Side-chain changes in a nanobody against a DUF98 protein

A histidine on a surface strand marks this site on the target, a DUF98 domain-containing protein from Planctomycetia. The site also takes in other strands, loops and a helix near the N-terminus. The binder is a 117-residue nanobody. All structures and outcomes here are computed predictions, untested by experiment.

Target sequence: MNGPEIEELLALFPGEPLAVSVVPADALPEPYRNLLVHEHHMTVTVEAHYRGPVDVRVLQSRRENSHYSREILLIHRSTHKVVQSGIVRIDLSLTSPEVREEILAERTPLGRILIDRGVMRRVHPTAYLRIEPGNRTEEWFGQRAVCYGRLAVLVLDERPAIEVLEVVAP

Starting nanobody: EVQLVESGGGLVQPGGSLTLSCAASGFTVSRRIMAWYRQAPGKKRELVAFIFVSGSTLYMDSVKGRFTISRDNAKNSVYLQMNSLRAEDTAVYYCAASKRGIWDLSWGQGTLVTVSS

Computed backbone of the complex, before any changes:
């Protein structure tokens, strides 16, 4: 049974079920521990690991009041492989107009926007996840394999502004 | 009905220590994101610390290393241990529990902490 934080994010974009358990960081096998156990943006981390830029594909998005949410894939540009999936919920009222406009344009990975705009931010992982093979991970990555991920909160200018679920490709 | 009742506030000298308590009812603290916020006179209410469902904690830079958030699931309570207190820590401290995400919170009544010589 998934925890309430995960279920809340999944409920933003209903789809195939996801069977998730919280695990300690040292239970993550490599390379997934290296990809997930850090306080950096996942965009930068996956670009370093796969040695090249990634593009964002927004699968679904929704706007509710000041909150913007999206389900995304990060795709390695040169190989066209999906390297990460994610669900993000952002309080847009805590972002500058320039950052907000770039987020809503849905063209650039969130981590890239924040880095390029010099946003004062901290990435705070809040849980590490083991995800059982299933239809949803197959939809994301094209295969049924155990996946690993994390939950994180991003603090912008000392305010908690972003909740994210990030799942790396098997 | 969700209720959060803070206690343990008071007057303390700089460099001193204080433990705040938050007794919760109407929900299980281990199933919610729990938080301490504070509001100093003339300032907006600001985050002090979160404890997430996983047990992971997040502290604002101004309190990191001095304050510790914890929870006791058996007592359905959350605590804030405050050490090395400074005058700028003077505030009303609020316990909070998530309803939906990190922004939609239920609040307690607050407990006053005054750090003064």
């Amino acid at each position: 049974m998934n925890g309430p934080e995960i279920e809340e994010l999944l409920a933003l974009f209903p789809g195939e079920p996801l069977a998730v358990s919280v695990v300690p960081a040292d239970a993550l096998p490599e390379p997934y521990r290296n990809l997930l156990v850090h306080e950096h943006h996942m965009t930068v981390t996956v670009e370093a690991h796969y040695r090249g830029p990634v593009d964002v594909r927004v699968l679904q998005s929704r706007r509710e009041n000041s909150h913007y949410s999206r389900e995304i894939l990060l795709i390695h540009r040169s190989t066209h492989k999906v390297v990460q999936s994610g669900i993000v919920r952002i309080d847009l009222s805590l972002t500058s107009p320039e950052v907000r406009e770039e987020i809503l344009a849905e063209r650039t990975p969130l981590g890239r926007i924040l880095i390029d705009r010099g946003v004062m931010r901290r990435v705070h992982p809040t849980a590490y996840l083991r995800i059982e093979p299933g239809n949803r991970t197959e939809e994301w990555f094209g295969q049924r394999a155990v996946c690993y991920g994390r939950l994180a909160v991003l603090v912008l200018d000392e305010r908690p502004a972003i909740e994210v679920l990030e799942v790396v490709a098997p | 009905e969700v209720q959060l009742v803070e206690s343990g506030g008071g007057l303390v000298q700089p460099g001193g220590s204080l433990t705040l308590s938050c007794a919760a009812s109407g929900f299980t603290v281990s199933r919610r994101i729990m938080a301490w916020y504070r509001q100093a006179p003339g300032k907006k209410r600001e985050l002090v610390a979160f404890i997430f469902v996983s047990g992971s904690t997040l502290y604002m830079d101004s309190v990191k290393g001095r304050f510790t958030i914890s929870r006791d699931n058996a007592k359905n309570s959350v605590y804030l241990q405050m050490n090395s207190l400074r005058a700028e820590d003077t505030a009303v401290y609020y316990c909070a529990a998530s309803k939906r995400g990190i922004w939609d919170l239920s609040w307690g009544q607050g407990t006053l902490v005054t750090v003064s010589s």

The starting design is the first lead. Its CDR2 lies against the target's His124 strand and reaches the helix at Pro4 and Glu5, while CDR3 meets target Glu8, Arg89 and the stretch from Pro160 to Glu163. Each candidate is built on the current lead.

The call for L58W, in CDR2, is that predicted binding is sharply down. Leu58 rests against target His124, whereas the tryptophan variant has no reliable placement on the target. The larger ring may not fit there. The starting design stays.

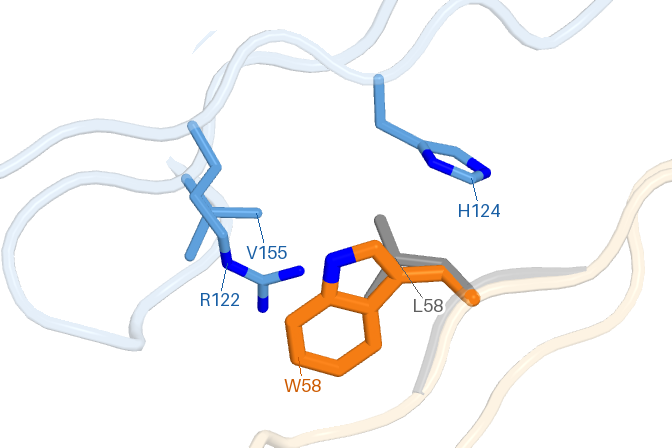
L58W, laid onto the earlier design's pose, with the old side chain gray, the new one orange and target Arg122, His124 and Val155 blue. Each close-up shows one of several predicted models, with close polar atoms joined by dashes; the text follows the consensus of the predictions, so the two can differ.

Carrying V53T and T57L in CDR2, the nanobody is probably a stronger binder than the current lead. Thr53 keeps valine's contacts with target Pro4 and Glu5, including the backbone hydrogen bond, and its hydroxyl adds a bond to Glu5. Position 57 bonds to target His124 through its backbone as before, while binder Ser54 loses touch with target Ala127. The hydroxyl is a plausible cause, but neither change is tested alone. Both are carried forward.

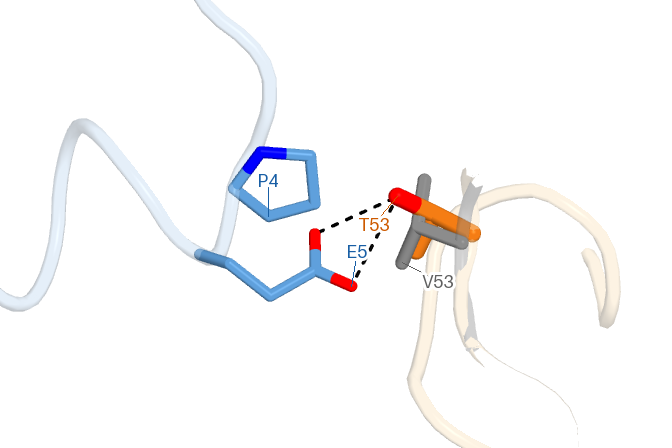
V53T beside target Pro4 and Glu5.

The I102Y variant's modelled grip is far looser than before. In CDR3, Ile102 nestles among target Val153, Pro160 and Glu163, with a backbone hydrogen bond to the last. With tyrosine, no dependable complex emerges, perhaps because a long, polar-tipped ring suits this partly nonpolar spot poorly. Isoleucine stays.

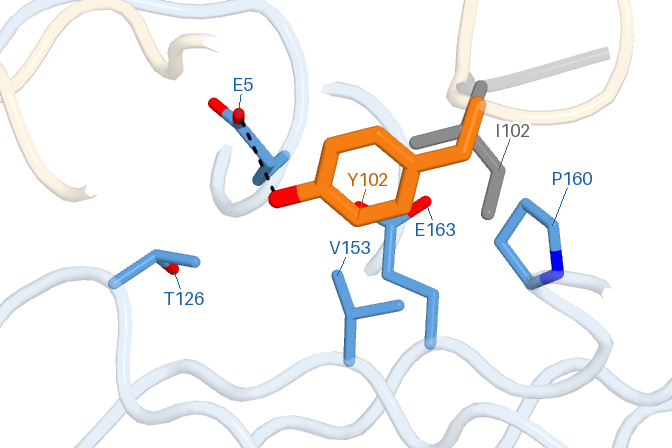
I102Y with target Glu5, Thr126, Val153, Pro160 and Glu163.

S54D versus the current lead: predicted to be much weaker. Ser54 in CDR2 hydrogen-bonds to the backbone of target Thr126, and the aspartate variant cannot be placed with confidence. If serine is the donor in that bond, a carboxylate could not replace it. The change is dropped.

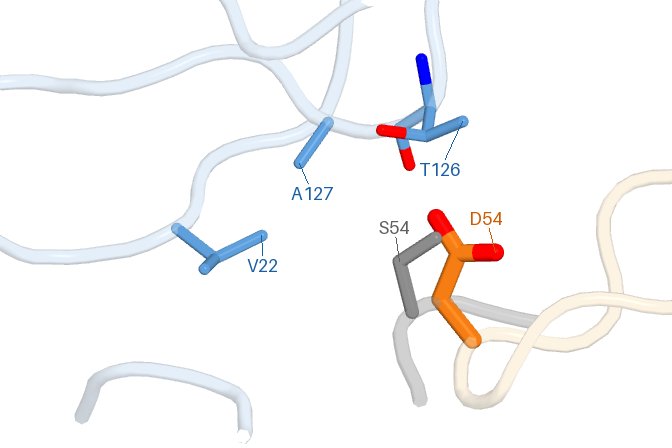
S54D near target Val22, Thr126 and Ala127.

I33R is predicted to strengthen binding greatly. Ile33 in CDR1 only leans on target Glu5. Arginine keeps that contact and forms salt bridges with target Glu8 and Glu163, so a long, positive side chain appears to complement this acidic cluster. Elsewhere, binder Ser56 gains a hydrogen bond to the backbone of target Pro125, while binder Phe50 and Trp103 lose contact with target Pro160 and Glu163, respectively. This candidate becomes the current lead.

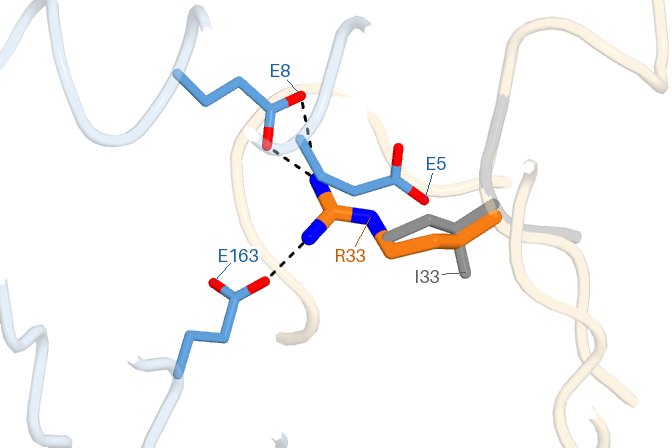
I33R with target Glu5, Glu8 and Glu163.

The note on F52Y reads: probably a much worse binder. Either ring at this CDR2 position lies against target Thr126 and Val153, but the surroundings shift. Binder Thr53 leaves target Pro4, and binder Ile102 loses target Val153 and its backbone bond to Glu163. A new salt bridge from binder Arg33 to target Glu5 and renewed contact between binder Trp103 and target Glu163 do not compensate. Making room for the hydroxyl may displace the loops. Phenylalanine stays.

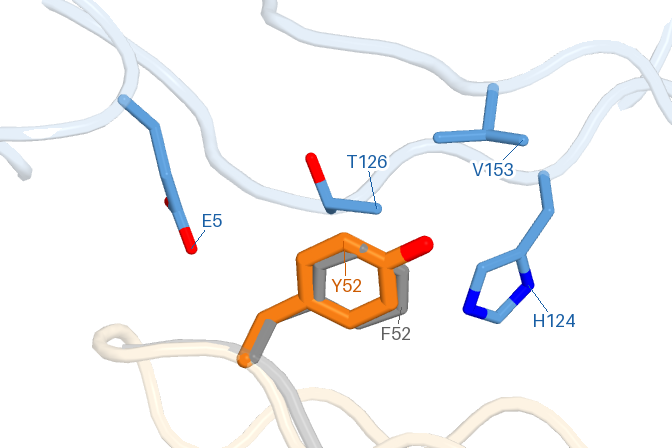
F52Y with target Glu5, His124, Thr126 and Val153.

For T53Y with G101Y, the computed call is that binding is far down. In the lead, Thr53 holds target Pro4 and Glu5, and the backbone of Gly101 in CDR3 bonds to target Glu8. The variant finds no convincing position. Crowding against the helix is plausible, though either tyrosine could be responsible. Neither is kept.

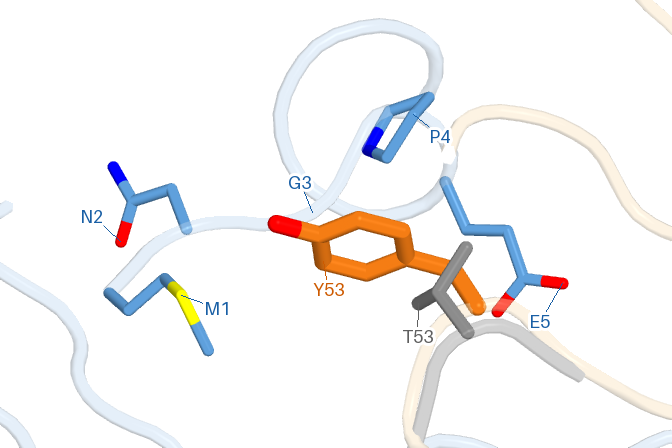
T53Y beside target Met1, Asn2, Gly3, Pro4 and Glu5.

With G101T, the nanobody probably binds about as well as the current lead. Glycine's backbone bond to target Glu8 gives way to threonine's contact with target Arg89, and binder Arg100 no longer sits near that like charge. These effects may cancel. The lead keeps glycine.

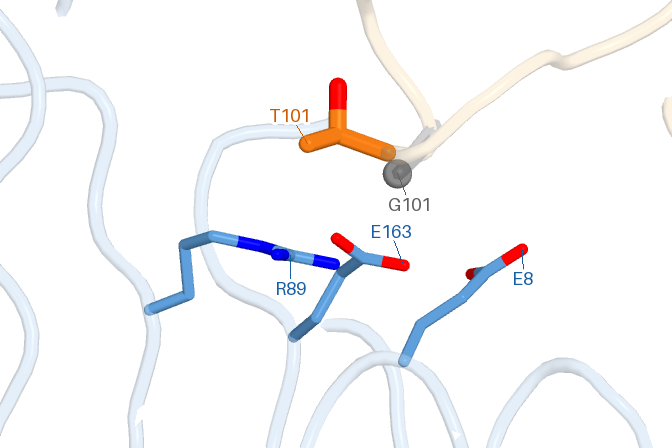
G101T with target Glu8, Arg89 and Glu163.

The predicted grip of the I102F and W103F variant is about as tight as before. In CDR3, Phe102 retains isoleucine's packing partners but loses the backbone bond to target Glu163. Phe103 still meets target His67 and Arg89, giving up tryptophan's contacts with Asp91, Ala161 and Ile162 and its bond to the Pro160 backbone. Binder Arg33 also comes near target Arg89. The contacts do not explain why these losses cost so little. A ring can evidently fit at 102, so tyrosine's trouble may have been its hydroxyl or the bulkier tryptophan next door. The lead is unchanged.

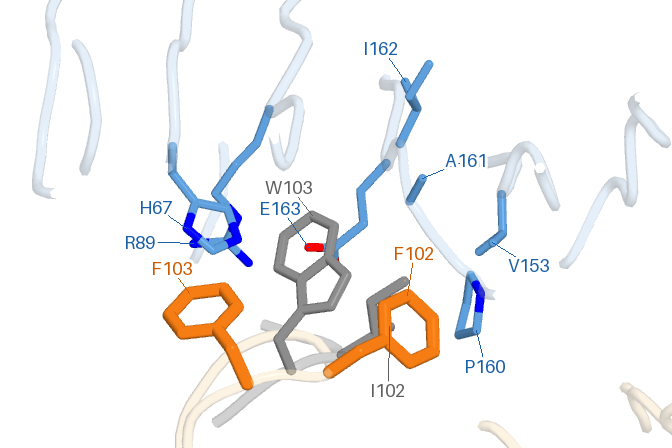
I102F and W103F with target His67, Arg89, Val153 and Pro160 through Glu163.

S56A against the current lead: roughly equivalent in predicted binding. Alanine keeps this CDR2 position in contact with target Thr126 but forfeits serine's hydrogen bonds to target His124 and the Pro125 backbone. Those bonds may be worth little more than the bonds to water they replace. Serine is retained.

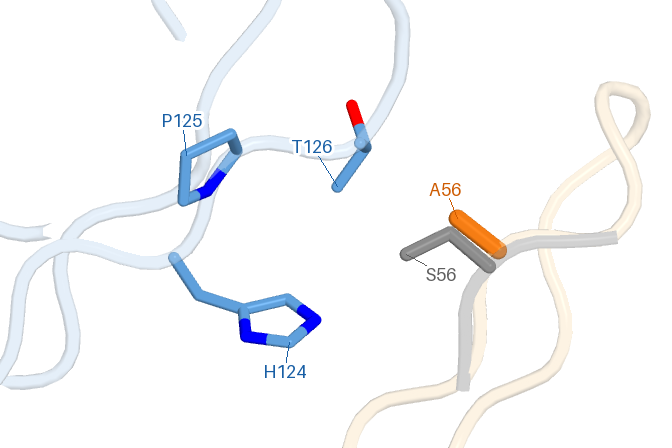
S56A beside target His124, Pro125 and Thr126.

R33N is expected to weaken binding severely. The short, neutral asparagine hydrogen-bonds to target Glu5, but the salt bridges to Glu8 and Glu163 vanish. Binder Thr53 loses target Pro4 and its backbone bond to Glu5, and binder Trp103 trades its bond to target Pro160 for contact with Glu163. Polarity alone seems a poor substitute for charge and reach, and arginine stays.

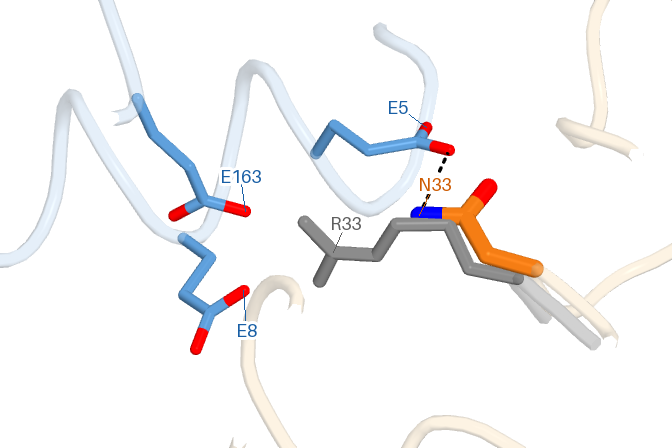
R33N with target Glu5, Glu8 and Glu163.

W103K goes down as probably a far worse binder. Tryptophan spreads across target His67, Arg89, Asp91, Ala161 and Ile162 and bonds to the Pro160 backbone. Lysine merely grazes target His67, Asp91, Leu94 and Pro160, although binder Arg100 gains a backbone bond to target Arg89. Given the earlier tolerance of phenylalanine, this patch appears to prefer an aromatic face. The change is discarded.

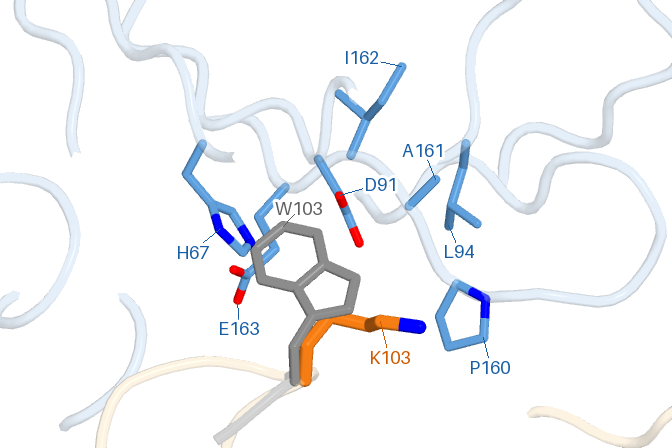
W103K with target His67, Asp91, Leu94 and Pro160 through Glu163.

The call on G101D is a steep fall in predicted binding. Like threonine, aspartate exchanges glycine's backbone bond to target Glu8 for contact with target Arg89. Since threonine is tolerated, the likelier problem is a negative charge near target Glu8 and Glu163. Glycine remains.

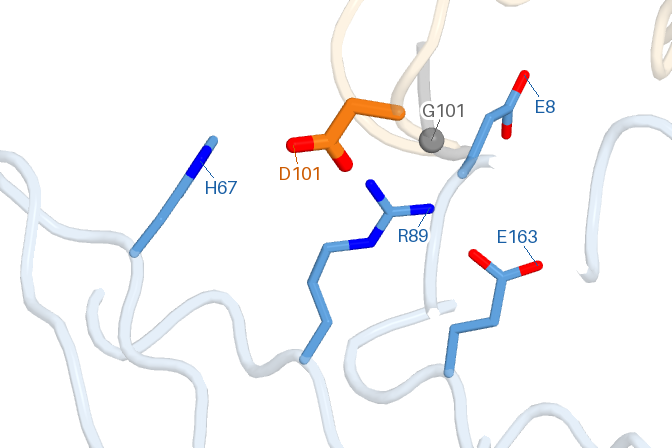
G101D with target Glu8, His67, Arg89 and Glu163.

Carrying Y59W and R100H, the nanobody is probably a weaker binder than the current lead. Either ring at 59 in CDR2 only brushes target Arg122. In CDR3, Arg100 forms a salt bridge with target Glu64 despite lying near target Arg89, whereas His100 just skims target Glu8 and Arg89. Losing the bridge may matter, but the paired changes leave that unproven. Both are dropped.

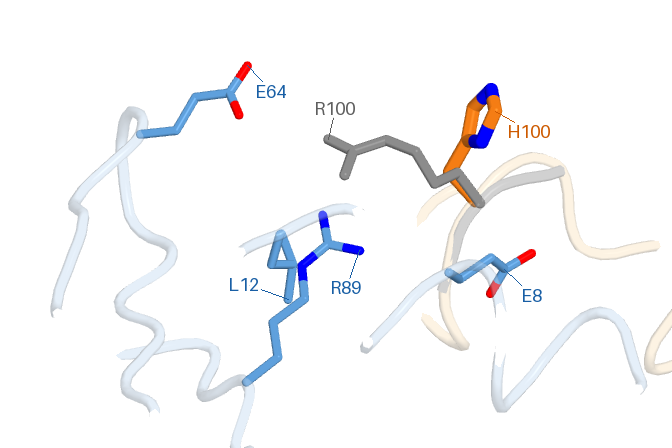
R100H with target Glu8, Leu12, Glu64 and Arg89.

With S56N and L58N, the modelled grip is much looser than before. In the lead's CDR2, Ser56 runs along target His124 to Thr126, and Leu58 covers target His124 and Val155. The variant yields no trustworthy arrangement. Alanine showed that serine's hydroxyl is dispensable, so added bulk at 56 or lost nonpolar contact at 58 is more suspect. The lead stands.

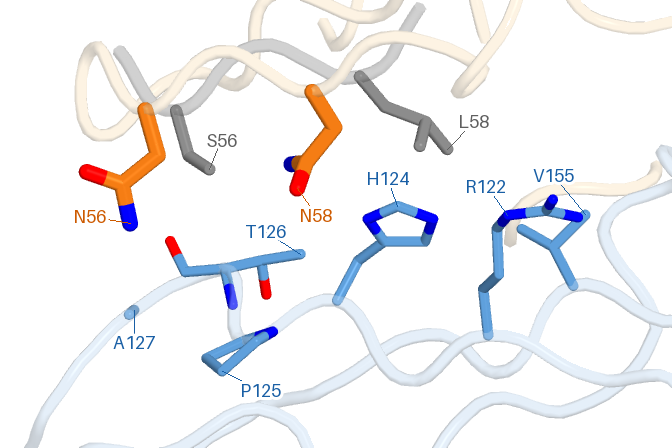
S56N and L58N with target Arg122, His124 through Ala127, and Val155.

R33I with L57R versus the current lead: computed to be far weaker. Ile33 touches target Glu5 without the salt bridges to Glu8 and Glu163, while Arg57 preserves the backbone bond to target His124. Binder Phe50 and Trp103 regain target Pro160 and Glu163, respectively, and binder Ile102 loses its backbone bond to Glu163. Undoing I33R could account for the drop, leaving the effect of L57R unknown. Neither change is adopted.

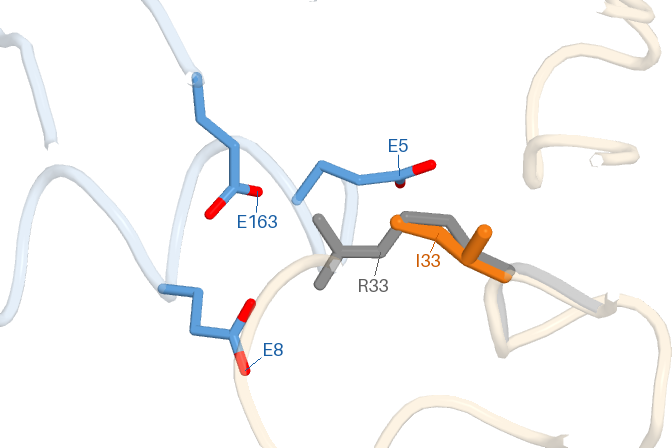
R33I with target Glu5, Glu8 and Glu163.

The best design overall carries I33R, V53T and T57L. Its interface is confidently modelled, and it is predicted to bind far better than the starting nanobody.

Final nanobody: EVQLVESGGGLVQPGGSLTLSCAASGFTVSRRRMAWYRQAPGKKRELVAFIFTSGSLLYMDSVKGRFTISRDNAKNSVYLQMNSLRAEDTAVYYCAASKRGIWDLSWGQGTLVTVSS

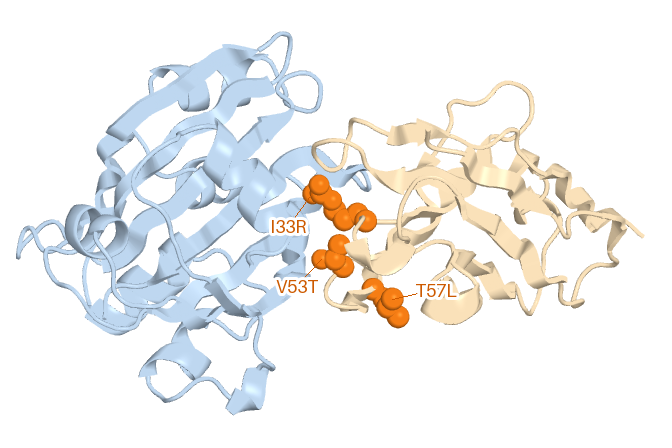
The whole final complex, with the target pale blue, the binder pale orange and side chains that differ from the start as orange spheres.

The predictions most clearly favor a long, positive side chain at binder position 33, where arginine bridges target Glu8 and Glu163. In CDR2 they favor phenylalanine at 52 against target Thr126 and Val153, serine at 54 by the Thr126 backbone, and leucine at 58 over His124 and Val155. Threonine at 53, bonding to target Glu5, is favored together with leucine at 57. In CDR3 they favor a nonpolar residue at 102, an aromatic one at 103 against target His67 and Arg89, and possibly arginine at 100. Position 56 accepts serine or alanine, and 101 accepts glycine or threonine.

The predictions argue against aspartate at binder positions 54 or 101, tyrosine at 52 or 102, tryptophan at 58, lysine at 103, and a shorter, uncharged residue at 33. Tyrosines at 53 and 101 and asparagines at 56 and 58 are also disfavored, though only tested as pairs.